Biochemist: The target is the probable 3-phenylpropionate dioxygenase ferredoxin subunit: MSETWTFVCADGELLPSEMKTVWDEVTATPIVVFNFDGHFYALEDRCSHEDYELSPGTFDGATGSIECVLHGARFDVRDGRALCAPAYGPVTKFPVKFQHGGVWTRDDRG

The starting nanobody, numbered sequentially, is: QVQLQESGGGLVQAGGSLRLSCAASGSSSYISFMGWYRQAPGKQREFVAISWGRSIFYAGSVKGRFTISRDNAKNTVYLQMNSLEPEDTAVYYCNVFRRNTNYWGQGTQVTVSA

Predicted structure:
């Protein structure tokens, strides 16, 4: 599989409690990246219940949770695990790396 | 089941413009993930642009020249292609992702002459 990494942002650009979306061109995957208390995490930008995007939801930077606006499902940004009903399963987690003065991610499935 | 109908392709001289449209039917509900791919003869299908929610992303080769937009009330996505180059010659495919399934249009030919 390709190991092409997608650039997210420059170091310091994405502040704590902020999130940013990117597109992995290789796998056709929407990805949302979170800064949770100085640590960066990447999840697929799709709610696991429906294919509705996750990123319009509320990111709670204090608890590290993201809530889907459509059905109120909540997920842990660190690993994508479902935190409450009506979520039926986790959201996929992707790797993050810091290189060349920036933050990078990719859909590493396969 | 989603059905996609593309329009707007054609022959244009280098430097010219075209606007592609793709209407999605068979669903009355909001479709979040809509985009465009293209395939030149003898090459693999490649990503051009995608829209989902407020997010928009372009392939590097078209950024600054192409603009994706959409009309959510009509479940229609558009691709405005400016400053066209011969290398943009390809069949352009509309793409929709819905209910864990990718849907593709039949494609519309864009030909850019020198």
């Amino acid at each position: 599989m390709s190991e092409t990494w997608t650039f997210v942002c420059a170091d310091g650009e994405l502040l704590p409690s902020e999130m940013k979306t990117v597109w992995d061109e290789v796998t056709a995957t929407p990805i949302v990246v979170f800064n949770f208390d100085g640590h960066f995490y990447a999840l697929e930008d799709r709610c696991s219940h429906e294919d509705y995007e996750l990123s319009p939801g509320t990111f709670d930077g204090a608890t590290g949770s993201i809530e889907c606006v459509l059905h109120g499902a909540r997920f842990d940004v660190r690993d994508g695990r479902a935190l409450c009903a009506p979520a039926y399963g986790p959201v996929t987690k992707f790797p993050v790396k810091f290189q060349h003065g920036g933050v990078w991610t990719r859909d590493d499935r396969g | 089941q989603v059905q996609l109908q593309e329009s707007g392709g054609g022959l244009v001289q280098a430097g010219g413009s075209l606007r592609l449209s793709c209407a999605a039917s068979g669903s009355s509900s909001y479709i979040s993930f809509m985009g465009w791919y293209r395939q030149a003869p003898g090459k693999q299908r490649e990503f051009v642009a995608i829209s989902w929610g407020r997010s928009i992303f372009y392939a590097g080769s078209v950024k600054g020249r192409f603009t994706i937009s959409r009309d959510n009330a009509k479940n229609t996505v558009y691709l405005q292609m400016n400053s066209l180059e011969p290398e943009d010659t390809a069949v352009y495919y509309c793409n929709v992702f819905r209910r864990n399934t990718n849907y593709w249009g039949q494609g519309t030919q864009v030909t850019v002459s020198a």

Structural biologist: All the structures and binding changes here are computed predictions, not laboratory measurements.

Biochemist: What does F97Y do in the binder's CDR3?

Structural biologist: The modelled interface improves greatly, and this becomes the template. F97 packs against the target's R46 and D51, whereas tyrosine lies against P30 and E44 and hydrogen-bonds to E44 and R109. The hydroxyl probably anchors the ring among these charged residues. The binder's framework Y37 also gains hydrogen bonds to target W23 and the E25 backbone.

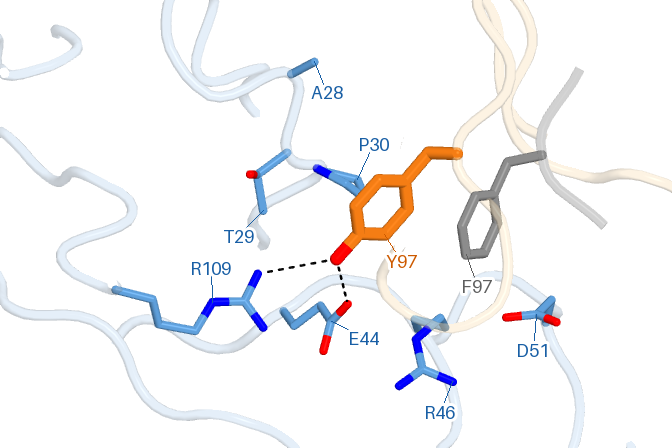
F97Y near target P30, E44, R46, D51 and R109, with the old side chain gray, the new one orange and target residues blue. Each close-up shows one of several predicted models, with close polar atoms joined by dashes; the text goes by what most predictions agree on, which may be fewer bonds.

Biochemist: And W52I, in CDR2?

Structural biologist: It is a poorer predicted binder, so W52 stays. Tryptophan spans the target's T21, W23, P30 and E53 and hydrogen-bonds to D45. Isoleucine, smaller and with no side-chain donor, reaches only W23. Hydrogen bonds from binder S55 to target T21 and binder Y97 to target R109 also disappear.

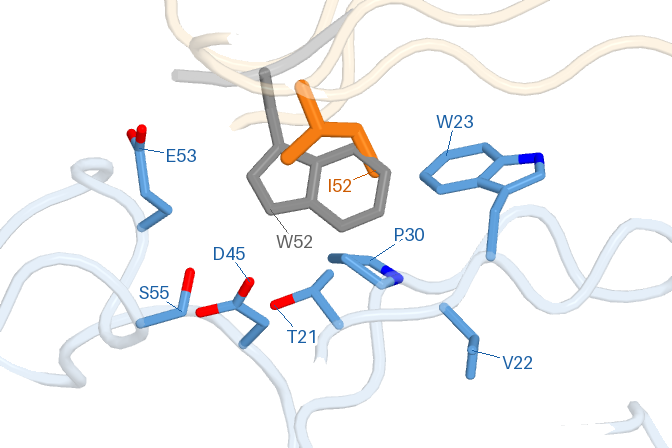
W52I with target T21, W23, P30, D45 and E53.

Biochemist: What about F33T in CDR1 together with N100Q in CDR3?

Structural biologist: The pair is predicted to destabilize the complex and is dropped. Threonine touches target W23 and hydrogen-bonds to R46, but gives up the ring's packing on P30 and E53. Glutamine loses asparagine's hydrogen bond to target E44 and merely grazes D51. Neither mutation can be blamed separately.

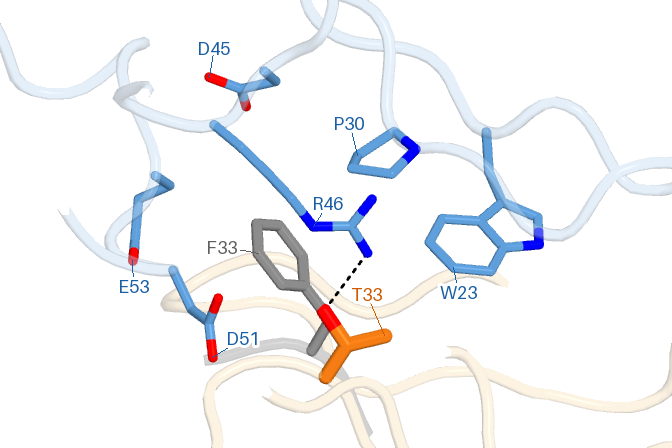
F33T with target W23, P30, R46 and E53.

Biochemist: How does Y97W fare?

Structural biologist: The modelled interface deteriorates sharply, and tyrosine stays. The variant has no reliable placement, so its contacts are unknown. Tryptophan is bulkier and lacks the hydroxyl, so it presumably cannot reproduce tyrosine's fit against target E44 and R109.

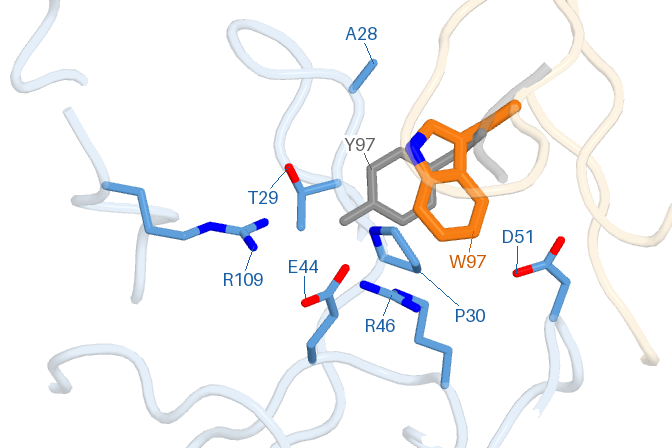
Y97W with target P30, E44 and R109.

Biochemist: And Y97R at the same position?

Structural biologist: That gives a poorer predicted binder, leaving the template unchanged. Arginine abandons target P30, E44 and R109 to pack on A28 and hydrogen-bond to its backbone. The nanobody shifts, and its F33 trades target P30, R46 and E53 for W23. Tyrosine seems to help set the whole orientation.

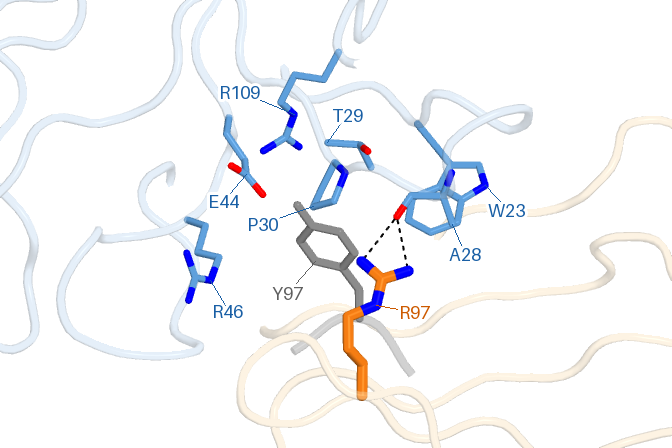
Y97R with target A28, P30, E44 and R109.

Biochemist: What happens with I50Y in CDR2?

Structural biologist: It is predicted to destabilize the complex severely, so I50 remains. Both side chains pack on target W23, but with tyrosine, binder Y37 loses its packing on target E25, and binder N102 its hydrogen bond to the A28 backbone. The larger ring may crowd the interface, though the contacts hardly explain so large a drop.

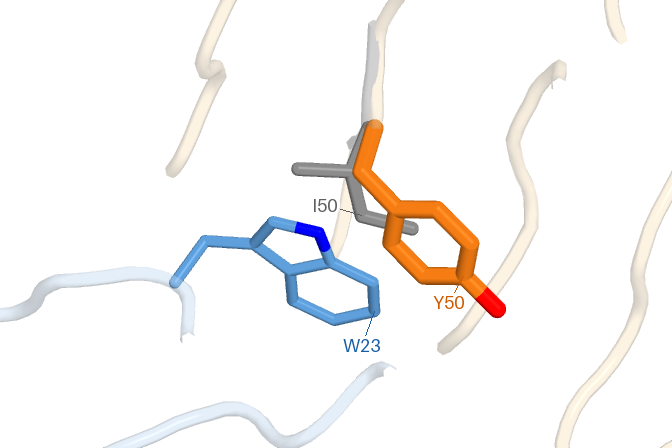
I50Y beside target W23.

Biochemist: And F33K, in CDR1?

Structural biologist: This is a far poorer predicted binder, and we keep F33. Phenylalanine packs against the target's P30, R46 and E53, while the lysine variant cannot be placed with confidence. Lysine could in principle pair with E53, but it removes a flat packing surface and may bring positive charge near R46.

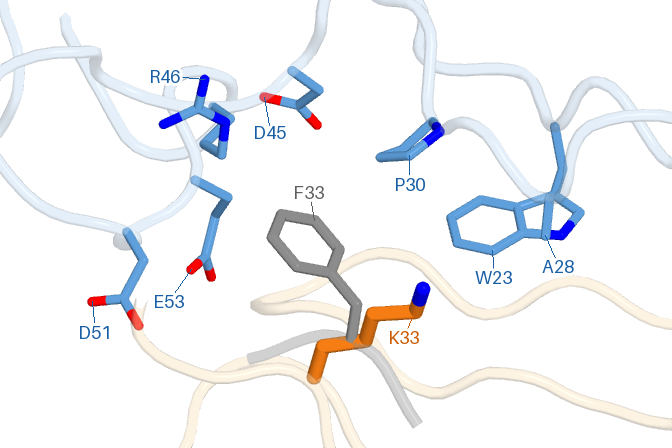
F33K with target P30, R46 and E53.

Biochemist: What does Y30R do in that loop?

Structural biologist: It is predicted to stabilize the complex and joins the template. Arginine preserves the old tyrosine's packing against target Y52 and adds a salt bridge to E53. Its long chain and charged tip appear well matched to an aromatic residue with acidic neighbours.

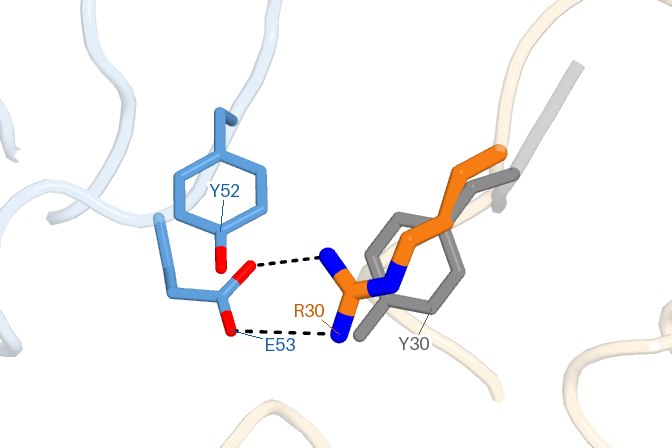
Y30R with target Y52 and E53.

Biochemist: The next step combines F57H in CDR2 with R98N in CDR3. What follows?

Structural biologist: The modelled interface deteriorates, and neither is kept. Histidine still packs on target V22 and W23 but loses phenylalanine's contact with T21. Asparagine replaces arginine's salt bridge to target D51 with a hydrogen bond, and binder N100 lets go of target E44. Either mutation could be responsible.

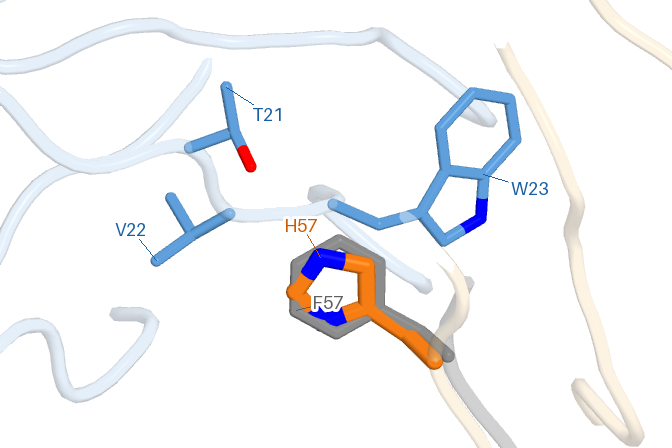
F57H with target T21, V22 and W23.

Biochemist: What about S32V in CDR1?

Structural biologist: The modelled interface is essentially unchanged, and the template keeps serine. Valine packs against target E53 where serine hydrogen-bonds to it. The binder's G53 backbone also loses its bond to that glutamate, while binder N100 switches from target E44 to R109. Serine's hydrogen bond looks dispensable.

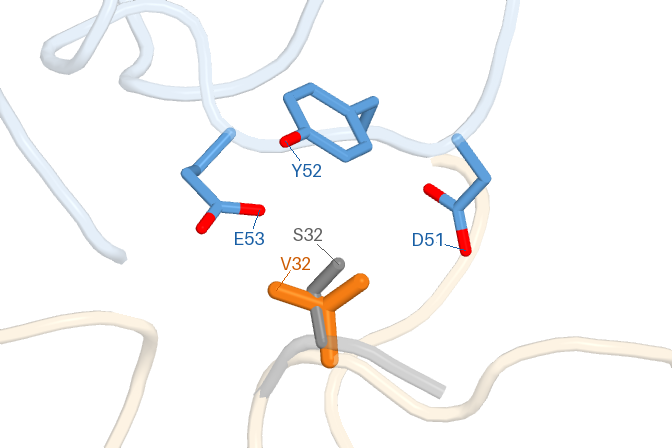
S32V with target D51, Y52 and E53.

Biochemist: How does N102E in CDR3 turn out?

Structural biologist: It is predicted to destabilize the complex greatly and is discarded. Asparagine hydrogen-bonds to the target backbone at T27 and A28, whereas the glutamate variant finds no dependable binding position. Glutamate is longer, cannot donate hydrogen bonds through its side chain, and brings negative charge to an acidic loop, any of which might matter.

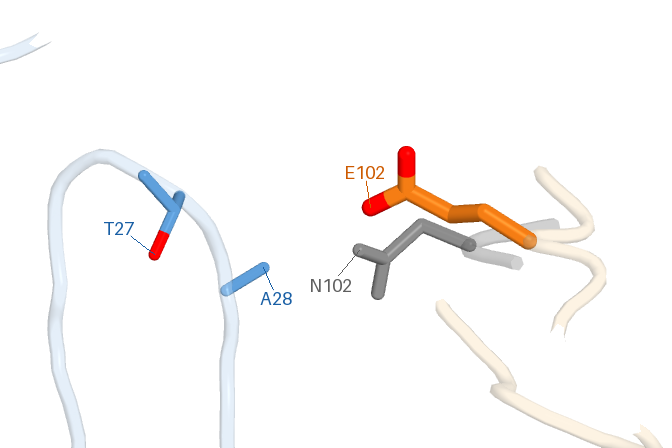
N102E laid onto the earlier design's pose, with target T27 and A28.

Biochemist: And Y97R again, now that the template carries R30?

Structural biologist: Once more it is a poorer predicted binder, so Y97 stays. Arginine exchanges tyrosine's contacts with target T29, P30, E44 and R109 for A28, and the same shift pulls binder F33 off its partners. R30 does not rescue it.

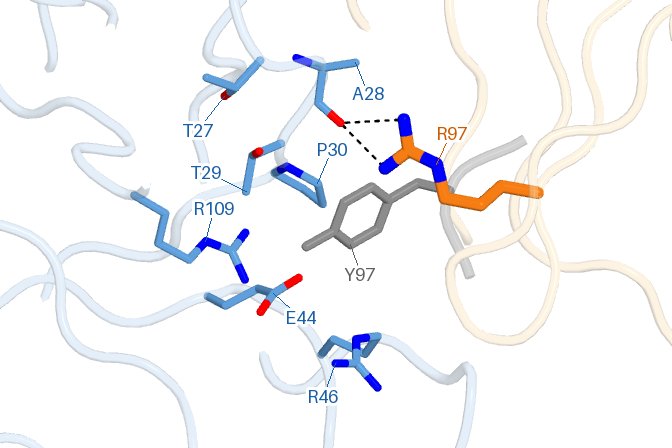
Y97R with target A28, T29, P30, E44 and R109.

Biochemist: What does N102S do?

Structural biologist: The modelled interface deteriorates, and asparagine is retained. Serine keeps the hydrogen bond to the target's A28 backbone but loses the one to T27. Taken with glutamate, this suggests the site prefers a neutral amide long enough to reach both.

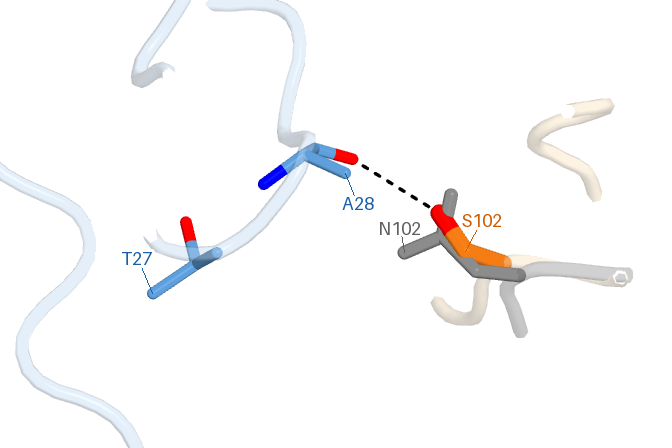
N102S with target T27 and A28.

Biochemist: And N100G, also in CDR3?

Structural biologist: The result is a better predicted binder and the new template. Asparagine hydrogen-bonds to target E44 and R46, which glycine only brushes, so the contacts do not explain the gain. Glycine might relieve crowding or let the loop bend more comfortably.

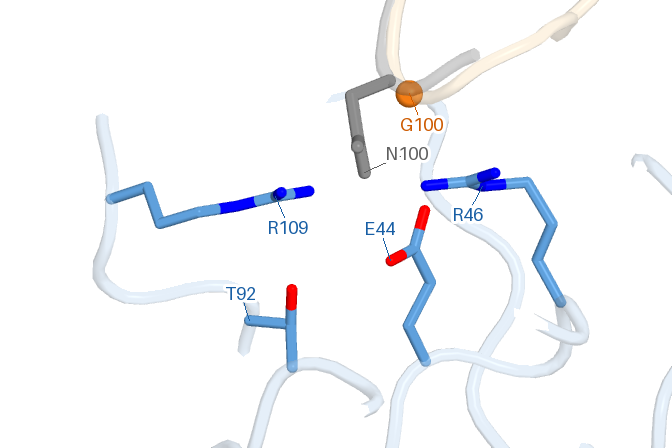
N100G with target E44, R46 and R109.

Biochemist: What comes of S32R in CDR1 with S55N in CDR2?

Structural biologist: The modelled interface improves, and both are carried forward. R32 turns serine's hydrogen bond to target E53 into a salt bridge and packs on Y52, while binder R30 moves its salt bridge from E53 to E50. N55 keeps the hydrogen bond to target T21 and adds packing there. Wider coverage of the acidic loop may help, but neither mutation is tested alone.

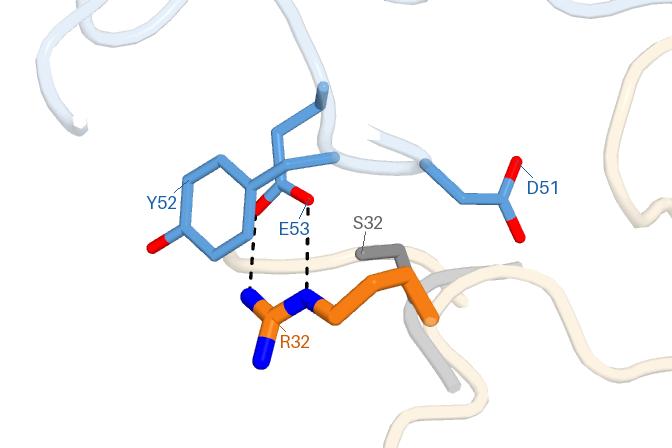
S32R with target D51, Y52 and E53.

Biochemist: And F57L in CDR2 with R98M in CDR3?

Structural biologist: Together they are predicted to destabilize the complex, so the template stands. Leucine scarcely reaches target W23, where phenylalanine covers T21, V22 and W23. Methionine cannot form arginine's salt bridge with target D51. Binder R30, F33 and W52 also lose contacts with target E50, R46 and P30, respectively. Again, the two effects cannot be separated.

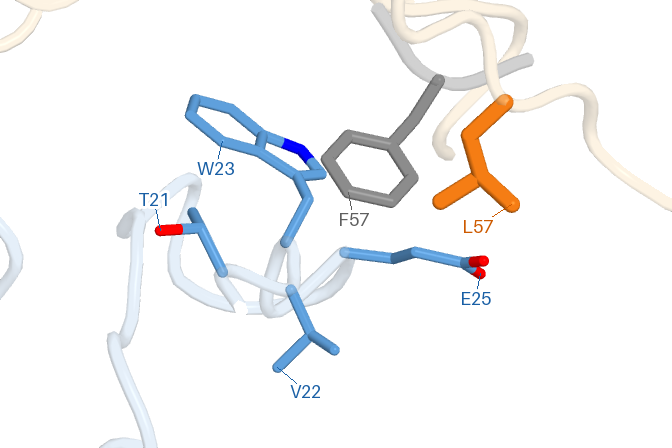
F57L with target T21, V22 and W23.

Biochemist: Which design comes out best overall?

Structural biologist: The one carrying Y30R, S32R, S55N, F97Y and N100G, a far better predicted binder than the start, with a confidently modelled interface: QVQLQESGGGLVQAGGSLRLSCAASGSSSRIRFMGWYRQAPGKQREFVAISWGRNIFYAGSVKGRFTISRDNAKNTVYLQMNSLEPEDTAVYYCNVYRRGTNYWGQGTQVTVSA

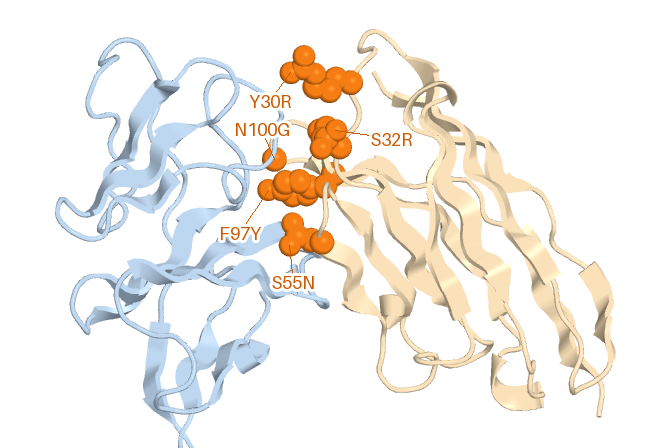
The whole final complex, target pale blue and binder pale orange, with side chains that differ from the start as orange spheres.

Biochemist: So what does this target want from a binder?

Structural biologist: The predictions favor an aromatic centre with positive charge alongside. At binder position 97 they favor tyrosine, which packs on target P30 and hydrogen-bonds to E44 and R109. The binder's F33 and W52 add broad packing around target P30, while Y37, F47, I50, W52 and F57 surround target W23.

For the target's acidic loop, they favor binder arginines at 30, 32 and 98, pairing with E50, E53 and D51, respectively. They also favor asparagine at 102 for the target's T27 and A28 backbone, glycine at 100, and possibly asparagine at 55 against target T21. The evidence for the preferred residues at 32, 55, 57 and 98 comes from paired mutations, so it is less certain.

In the binder, the predictions argue against tryptophan or arginine at 97, a bulky tyrosine at 50, trading the rings at 33 and 52 for lysine and isoleucine, and glutamate or serine at 102. Positive charge appears to help where it meets the acidic loop without giving up packing.